# Editing a minibinder against endoribonuclease YbeY

The target is endoribonuclease YbeY from an unclassified Lachnospiraceae bacterium.

Target sequence: MVVIEENVEFKTDFDKQKIAEDVVKSILLKEGCPFDCEVDILITDSEEVKEYNKEYRDIDKTTDVLSFPNLEWEAPADFESINVEDLEMSVNPETELTILGEICLNKDRIISQAEEYGHSIKREYAFLIAHSMLHLLGYDHIKEDEAKVMEEKQAAYLEELGIKR

Starting binder: MKSEALLRAVLKRASEESRDRVFDALENGSVDEAVEAMVEAYVEVLRKRRRKIYSTPDPSIGGPGPFEGMRKRRFTNFARRRVREVRAQ

Co-folded model of the target and the binder:
Amino acid sequence: MVVIEENVEFKTDFDKQKIAEDVVKSILLKEGCPFDCEVDILITDSEEVKEYNKEYRDIDKTTDVLSFPNLEWEAPADFESINVEDLEMSVNPETELTILGEICLNKDRIISQAEEYGHSIKREYAFLIAHSMLHLLGYDHIKEDEAKVMEEKQAAYLEELGIKR
Amino acid sequence: MKSEALLRAVLKRASEESRDRVFDALENGSVDEAVEAMVEAYVEVLRKRRRKIYSTPDPSIGGPGPFEGMRKRRFTNFARRRVREVRAQ
Repeated sequence: MVVIEENVEFKTDFDKQKIAEDVVKSILLKEGCPFDCEVDILITDSEEVKEYNKEYRDIDKTTDVLSFPNLEWEAPADFESINVEDLEMSVNPETELTILGEICLNKDRIISQAEEYGHSIKREYAFLIAHSMLHLLGYDHIKEDEAKVMEEKQAAYLEELGIKR
Repeated sequence: MKSEALLRAVLKRASEESRDRVFDALENGSVDEAVEAMVEAYVEVLRKRRRKIYSTPDPSIGGPGPFEGMRKRRFTNFARRRVREVRAQ
């Protein structure tokens, strides 16, 4: 289940909800998630993301996406090692789904990066969600070998969904 | 059931003072007073819970971020239902 809130108008020629659901469902299935999940998405702009970065990370710069995992991972997608208390604290009490985490998307960067990289806004939107989903599952890209794993997974998931460059 | 596990986890992690306020309000307070005490305990615990925040280039550690409001609204709605259920018995 994906919940999307838009703090700013993000006009698209595609169904943002359906694309987000398709990406999230595919990744959870492929990574072996054993429970029903919710992912909450906030769509905003460069100014608001800069404010969040300054407030929560002490970084006075905007970025394309902020990812807020609710689970602490010993290894990427290691669902067997999850602390029971983390699962209990991650419940949406209205739906009883586990909130895997939250994703904050910068629509201005989605638009500019799609143009810069030479692919559709739909492709960039799906890419940033897929990237964030891997972070929510404990993948990181600080080390070179970790970055390669994430890049390969992101590309594979988008190709499987038929989301072209 | 999972929502009850959430409430139990919140009360376990809340300060003794917050826990005492919740139980006193459940026994002696209005519905609104009990809900307020439960929500205050939840927000206290949520803010103490540090989590990694990912962005390019590097992650950092922070609190609930821009999602505190959404979490608070959901818990408030649940808390109101739960208090009314307890008192209808």

None of these binders has been made or assayed, so every structure and binding effect here is a computed prediction.

## 1. Ala9Val and Phe78Trp

Binder Ala9, in the first helix, rests against target Met89, and binder Phe78, in the last helix, against target Pro93. What happens when both grow larger?

Result: Predicted affinity rises, and both edits are kept. Val9 reaches target Glu85 and Glu88 as well as Met89, while Trp78 stays on Pro93. Binder Tyr42 and Leu46 also close around Met89. Fuller burial of this nonpolar patch may explain the gain, though neither edit can be credited separately.

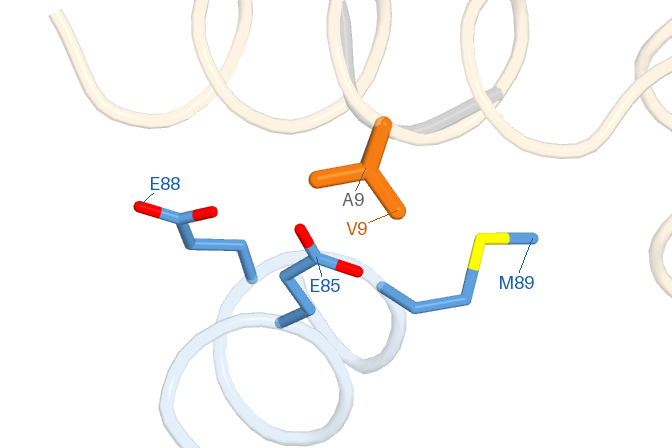
Ala9Val beside target Glu85, Glu88 and Met89, with the old side chain gray, the new one orange and target residues blue. Throughout, dashed lines are the polar contacts of just the one model drawn; the text goes by what most predictions agree on, which may be fewer bonds.

## 2. Val45Glu and Asp58Glu

The binder's third helix meets target Met89 through Val45, and the backbone of its loop residue Asp58 hydrogen-bonds to target Arg57. How does glutamate fare at both positions?

Result: The model finds this variant about as likely to bind as the best design so far, and it is set aside. Glu45 only grazes Met89. Glu58 retains the backbone bond, which needs no particular side chain.

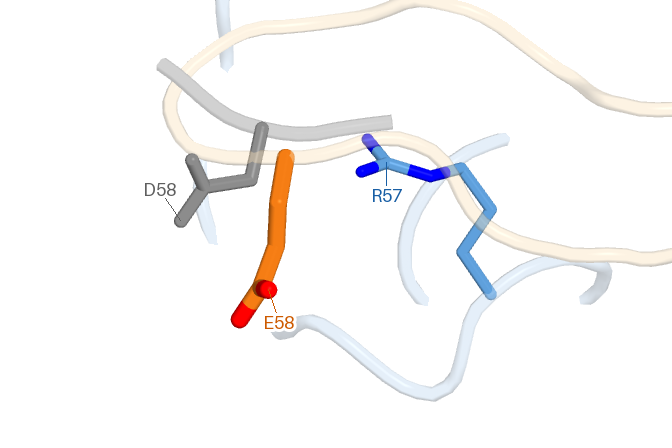
Asp58Glu with target Arg57.

## 3. Pro57Glu

Binder Pro57 sits in a loop, just brushing target His141. What does an acid do here?

Result: The edit is predicted to strengthen binding and is carried forward. Glu57 forms a salt bridge with target Lys61, and binder Ser55 and Thr56 settle against target Thr63 and Asp64. The charge pair may help, as may freeing the loop from proline's rigid ring.

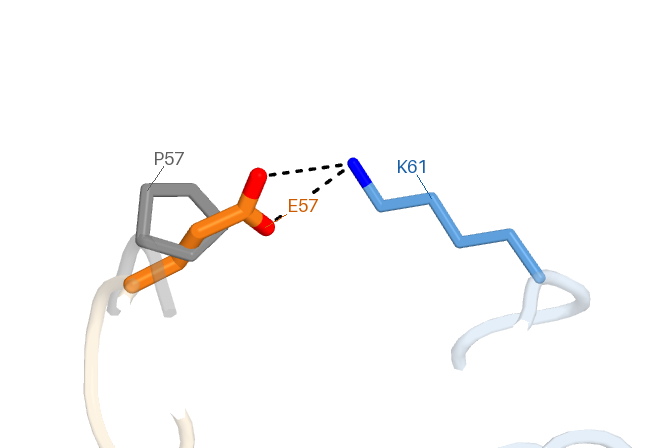
Pro57Glu with target Lys61.

## 4. Arg13Phe and Ser55Glu

In the binder's first helix, Arg13 forms salt bridges with target Glu85 and Asp86, while its loop residue Ser55 lies against target Thr63. What follows from these two replacements?

Result: Predicted affinity falls sharply, and the variant is dropped. Phe13 touches Glu85 but cannot pair with its charge. Glu55 gains a salt bridge to target Arg57 and a hydrogen bond to Thr63, yet binder Glu57 loses target Lys61. The longer acid may disturb the loop, although the two edits are not separated.

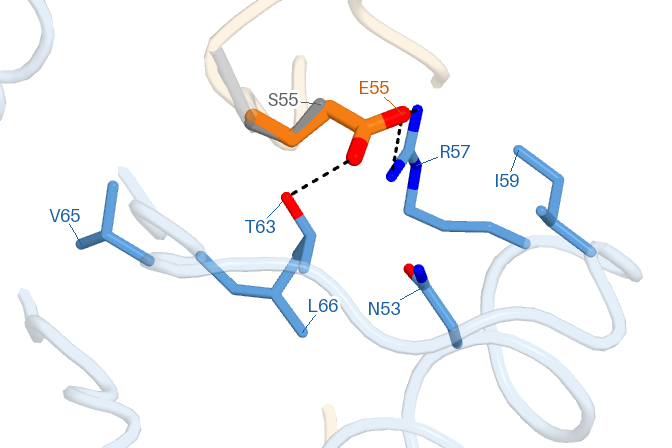
Ser55Glu among target residues including Arg57, Thr63 and Leu66.

## 5. Ser60Thr

Ser60, on the binder's second strand, hydrogen-bonds to target Arg57. Does an extra methyl group matter?

Result: Predicted affinity holds steady, so the edit is not adopted here. Thr60 preserves the bond and leans against Arg57, an addition that seems too small to register.

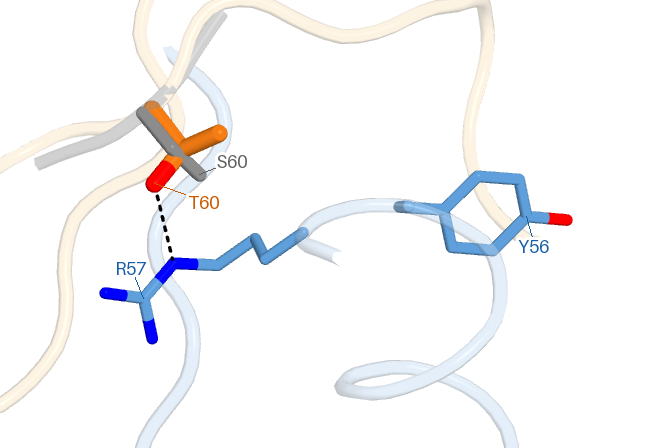
Ser60Thr near target Tyr56 and Arg57.

## 6. Arg51Leu and Met70Gln

Arg51, on the binder's first strand, hydrogen-bonds to target Asn70 and the backbone of Phe68 and Pro69, and pairs with Glu102. Met70, in the binder's last helix, contacts target Glu5 and Asp40. What comes of changing both?

Result: Binding is expected to stay much the same, and neither edit is kept. Leu51 gives up the polar network to lie against target Asn70 and Glu72, while Gln70 hydrogen-bonds to Glu5. Either that network is dispensable or the new contacts offset its loss.

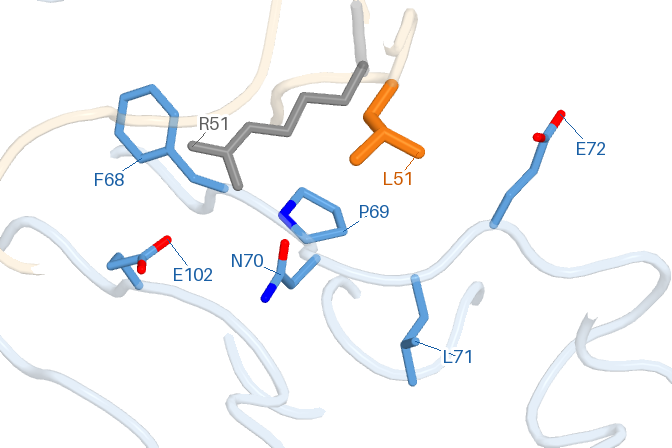
Arg51Leu with target Phe68, Pro69, Asn70, Glu72 and Glu102.

## 7. Leu6Trp, Arg51Phe, Tyr54Gln and Arg74Lys

Binder Leu6 touches target Met89 and Pro93, and binder Arg51 holds the network just described. On the same strand, Tyr54 pairs backbones with target Ser67 and covers Pro69 and His135. Arg74, in the binder's last helix, bridges target Glu38 and Asp40 and touches Asn92 and Glu94. How do these edits fare together?

Result: By the model, the variant is far less likely to bind, and it is discarded. Phe51 loses the polar network, Gln54 loses Pro69, and Lys74 keeps its salt bridges but leaves Glu94. Trp6 retains its neighbors and bonds to the Met89 backbone, but binder Lys2 and Ser3 lose their hydrogen bonds to target Glu96. The bulky ring may shift the helix tip, though any of the edits could contribute.

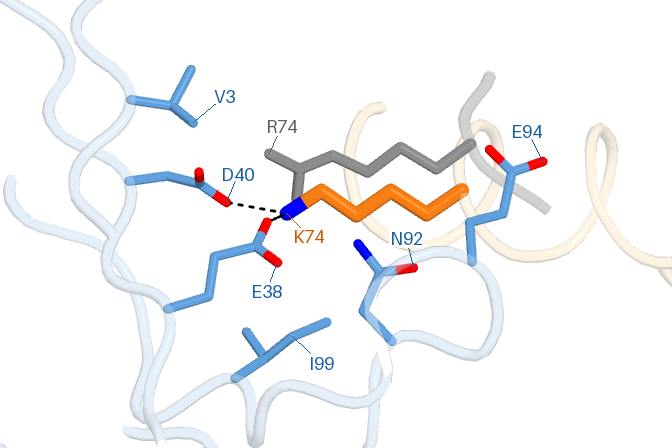
Arg74Lys with target Glu38, Asp40, Asn92 and Glu94.

## 8. Arg13Ile and Arg73Ser

Binder Arg13 pairs with target Glu85 and Asp86, and Arg73, in the binder's last helix, with target Glu5. What if both charges go?

Result: Predicted affinity is essentially unchanged, and the best design so far stands. Ile13 skims Glu85 and Met89, and Ser73 makes no lasting contact. Binder Arg49 takes over Asp86, which may compensate, and salt bridges exposed to water often contribute little.

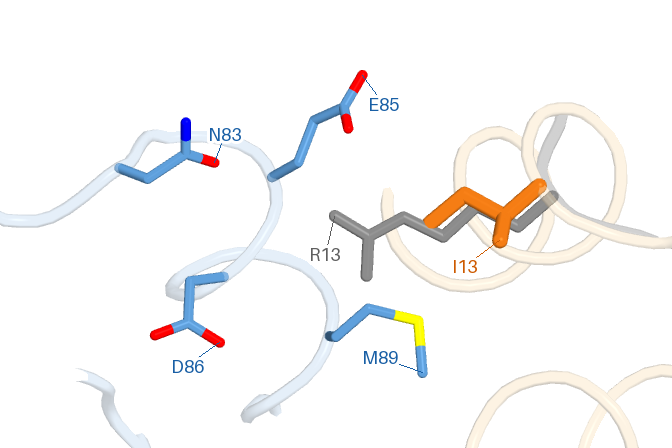
Arg13Ile near target Glu85, Asp86 and Met89.

## 9. Lys2Leu, Lys12Ser, Leu46Gln and Asn77Glu

In the binder's first helix, Lys2 touches target Val91 and bonds through its backbone to Glu96, while Lys12 pairs with target Glu85. Binder Leu46 contacts target Met89, and binder Asn77 hydrogen-bonds to target Glu94. What does replacing these do?

Result: The combination is expected to reduce affinity and is not kept. Leu2 loses the backbone bond and Ser12 the salt bridge, although Gln46 stays on Met89 and bonds to its backbone. Glu77 places a negative charge beside Glu94. Losing two lysines and adding an acid probably suits this acidic surface poorly.

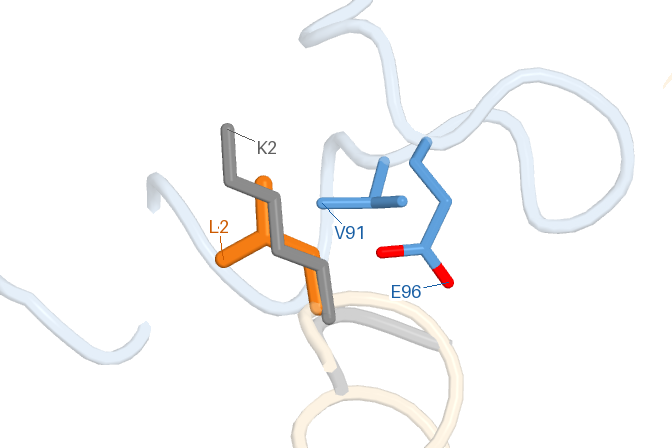
Lys2Leu with target Val91 and Glu96.

## 10. Met1Ser, Ser60Thr, Pro64Ile and Glu85Arg

Binder Met1 and Pro64, both in loops, only brush target Glu96 and Phe68, respectively. Binder Ser60 bonds to target Arg57, and the binder's own Glu85, in its last helix, has no stable partner on the target. What is the joint effect of editing them?

Result: The model rates this variant more likely to bind, and all four edits are adopted. Ser1 hydrogen-bonds to Glu96, and binder Ser3 gains a bond to the target Pro93 backbone. Thr60 again leans on Arg57, while Ile64 and Arg85 add no firm contact. Since Ser60Thr alone was neutral, a better anchored N-terminus or a more positive overall charge is a likelier cause.

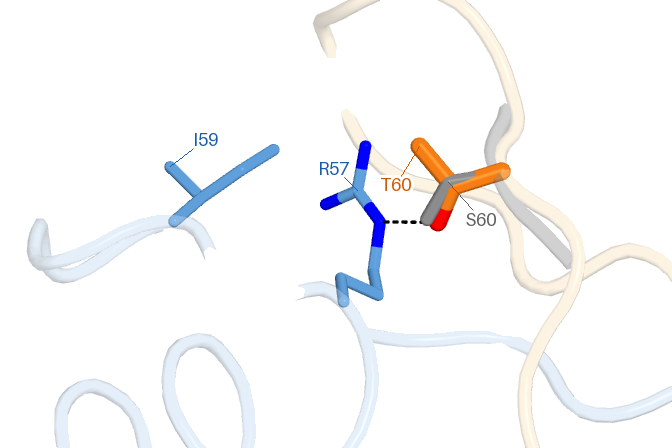
Ser60Thr near target Arg57 and Ile59.

## 11. Ala14Val

Binder Ala14 lies just past the first helix, away from the target. Does a larger side chain make a difference?

Result: No real change in binding is predicted, and alanine stays. Val14 also makes no lasting contact, which probably explains the outcome.

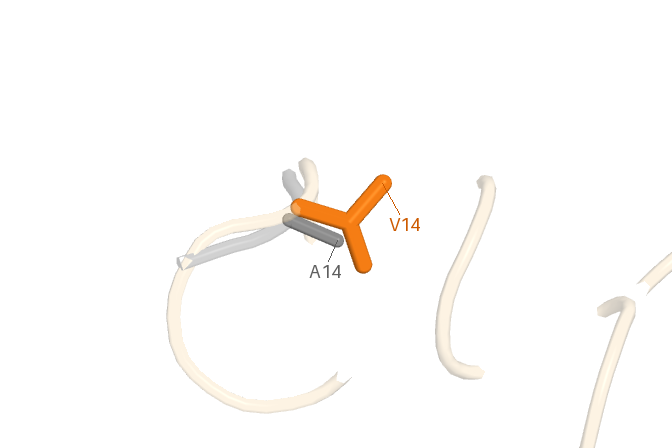
Ala14Val, with no target residue close enough to be drawn.

## 12. Arg13Val and Glu57Phe

Binder Arg13 still bridges target Glu85 and Asp86, while binder Glu57 now only grazes target Arg57, Lys61 and His141. How do nonpolar replacements fare?

Result: These edits are predicted to weaken binding and are dropped. Val13 scarcely reaches Glu85, Phe57 merely brushes His141, and binder Tyr42 and Leu46 leave target Met89. Isoleucine was tolerated at position 13, so the lost salt bridges seem an incomplete explanation. An exposed ring replacing an acid near basic residues may also matter.

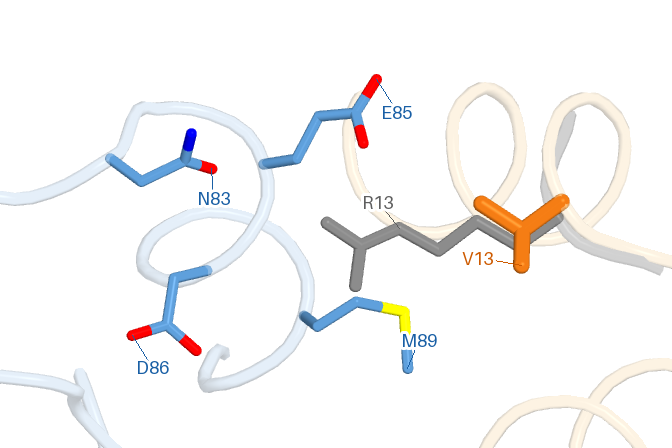
Arg13Val near target Glu85, Asp86 and Met89.

## 13. Pro59Ala and Met70Arg

Pro59, on the binder's second strand, rests on target Ile142, and binder Met70 lies against target Glu5 and Asp40. What happens when one shrinks and the other gains a charge?

Result: The pair is expected to enhance affinity, and both edits are retained. Arg70 forms salt bridges with both acids, a plausible advantage over uncharged methionine or glutamine. Ala59 largely lets go of Ile142, but the neighboring loop rearranges: binder Asp58 pairs with target Arg57, and the binder Ser55 backbone bonds to target His141. Either edit could be responsible.

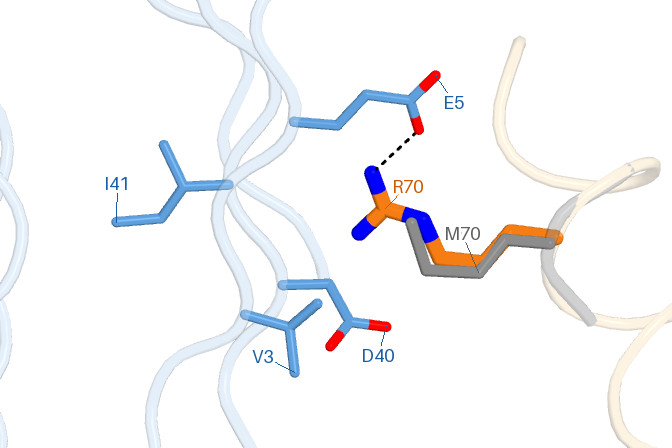
Met70Arg with target Glu5 and Asp40.

## 14. Ser55Glu and Asp58Gln

Binder Ser55 now touches target Thr63 and bonds to His141, while binder Asp58 pairs with target Arg57. What if the loop's acid moves from position 58 to 55?

Result: A large fall in affinity is predicted, and the variant is abandoned. Glu55 takes over Arg57 and bonds to Thr63 but loses His141, and Gln58 is left with glancing contacts. Both variants carrying Glu55 fare much worse despite its salt bridge, suggesting that it fits this site poorly, though it is never tried alone.

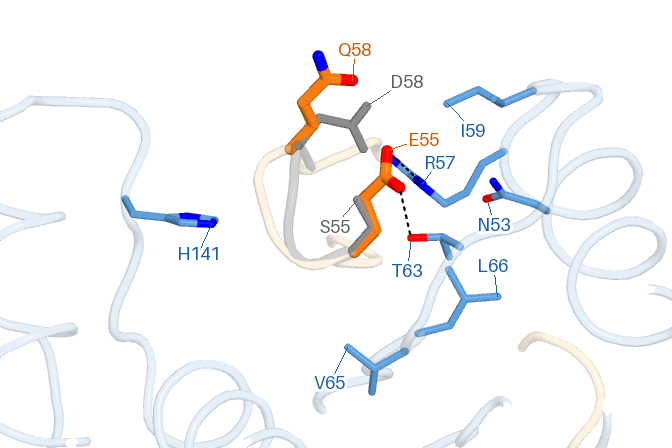
Ser55Glu and Asp58Gln near target Arg57, Thr63 and His141.

## 15. Ile53Tyr and Ser55Tyr

Ile53, on the binder's first strand, nestles against target Arg57 and Phe68, close to where binder Ser55 meets target Thr63 and His141. How does tyrosine do at both?

Result: This variant is less likely to bind, by the model, and is set aside. Neither tyrosine holds a contact, and binder Arg51 slips from target Phe68 and Pro69. The rings may be too large for the strand to seat properly.

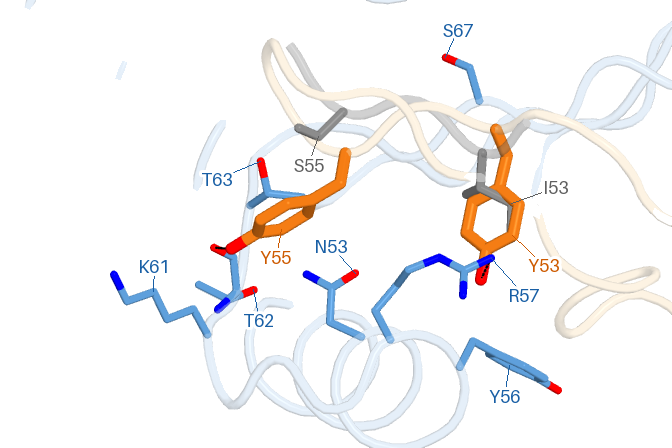
Ile53Tyr and Ser55Tyr near target Arg57, Thr63 and Ser67.

## 16. Val9Ala and Arg13Ile

Binder Val9 touches target Glu85, Glu88 and Met89, and binder Arg13 pairs with target Glu85 and Asp86. What does restoring alanine do alongside isoleucine?

Result: Predicted affinity stays level, and the edits are not kept. Ala9 touches only Met89, but Ile13 contacts Glu85 and Met89, and binder Arg49 again picks up Asp86. These neighbors may make up for the smaller side chain.

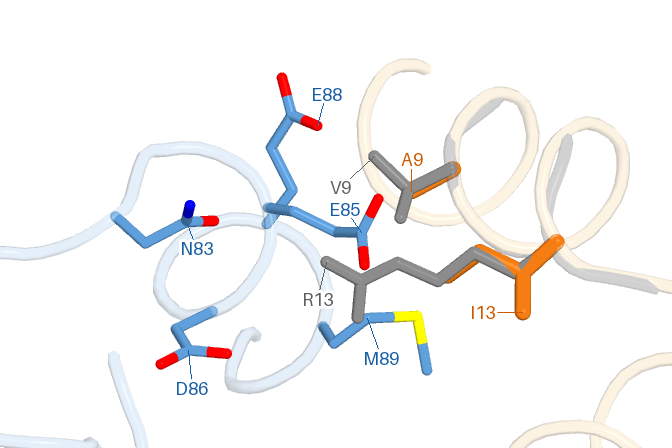
Val9Ala and Arg13Ile with target Glu85, Asp86, Glu88 and Met89.

## The final design

The best design overall is variant 13, which carries Met1Ser, Ala9Val, Pro57Glu, Pro59Ala, Ser60Thr, Pro64Ile, Met70Arg, Phe78Trp and Glu85Arg. It is far more likely to bind than the starting design, by the model, and its interface is predicted with confidence.

Final binder: SKSEALLRVVLKRASEESRDRVFDALENGSVDEAVEAMVEAYVEVLRKRRRKIYSTEDATIGGIGPFEGRRKRRFTNWARRRVRRVRAQ

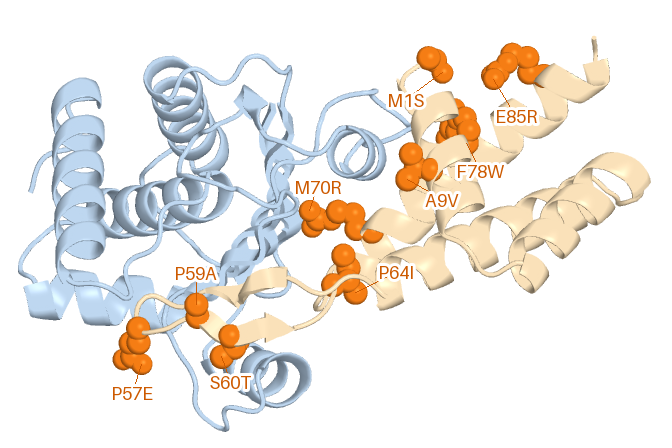
The final complex, with the target pale blue, the binder pale orange and the side chains that differ from the start as orange spheres.

## What does this target want from a binder?

The predictions favor nonpolar cover for target Met89 and Pro93, supplied by binder Leu6, Val9, Val10, Tyr42, Leu46 and Trp78. They also favor arginines at binder positions 70, 71 and 74, facing target Glu5, Glu38, Asp40 and Glu102, and hydrogen-bonding groups at the binder's N-terminus for target Glu96. The salt bridges of binder Arg13, Arg51 and Arg73 appear more replaceable.

In the middle of the interface, the favored designs pair the backbone of binder Tyr54 with target Ser67 and set binder Ile53 and Phe67 against target Phe68. The adjoining binder loop does best with a small Ser55, an acid at 57 near target Lys61 and another at 58 for target Arg57.

The predictions argue against glutamate or tyrosine at binder position 55, aromatic rings at 53 or 57, and an acid facing target Glu94. These cautions come from combined edits, so each is an inference.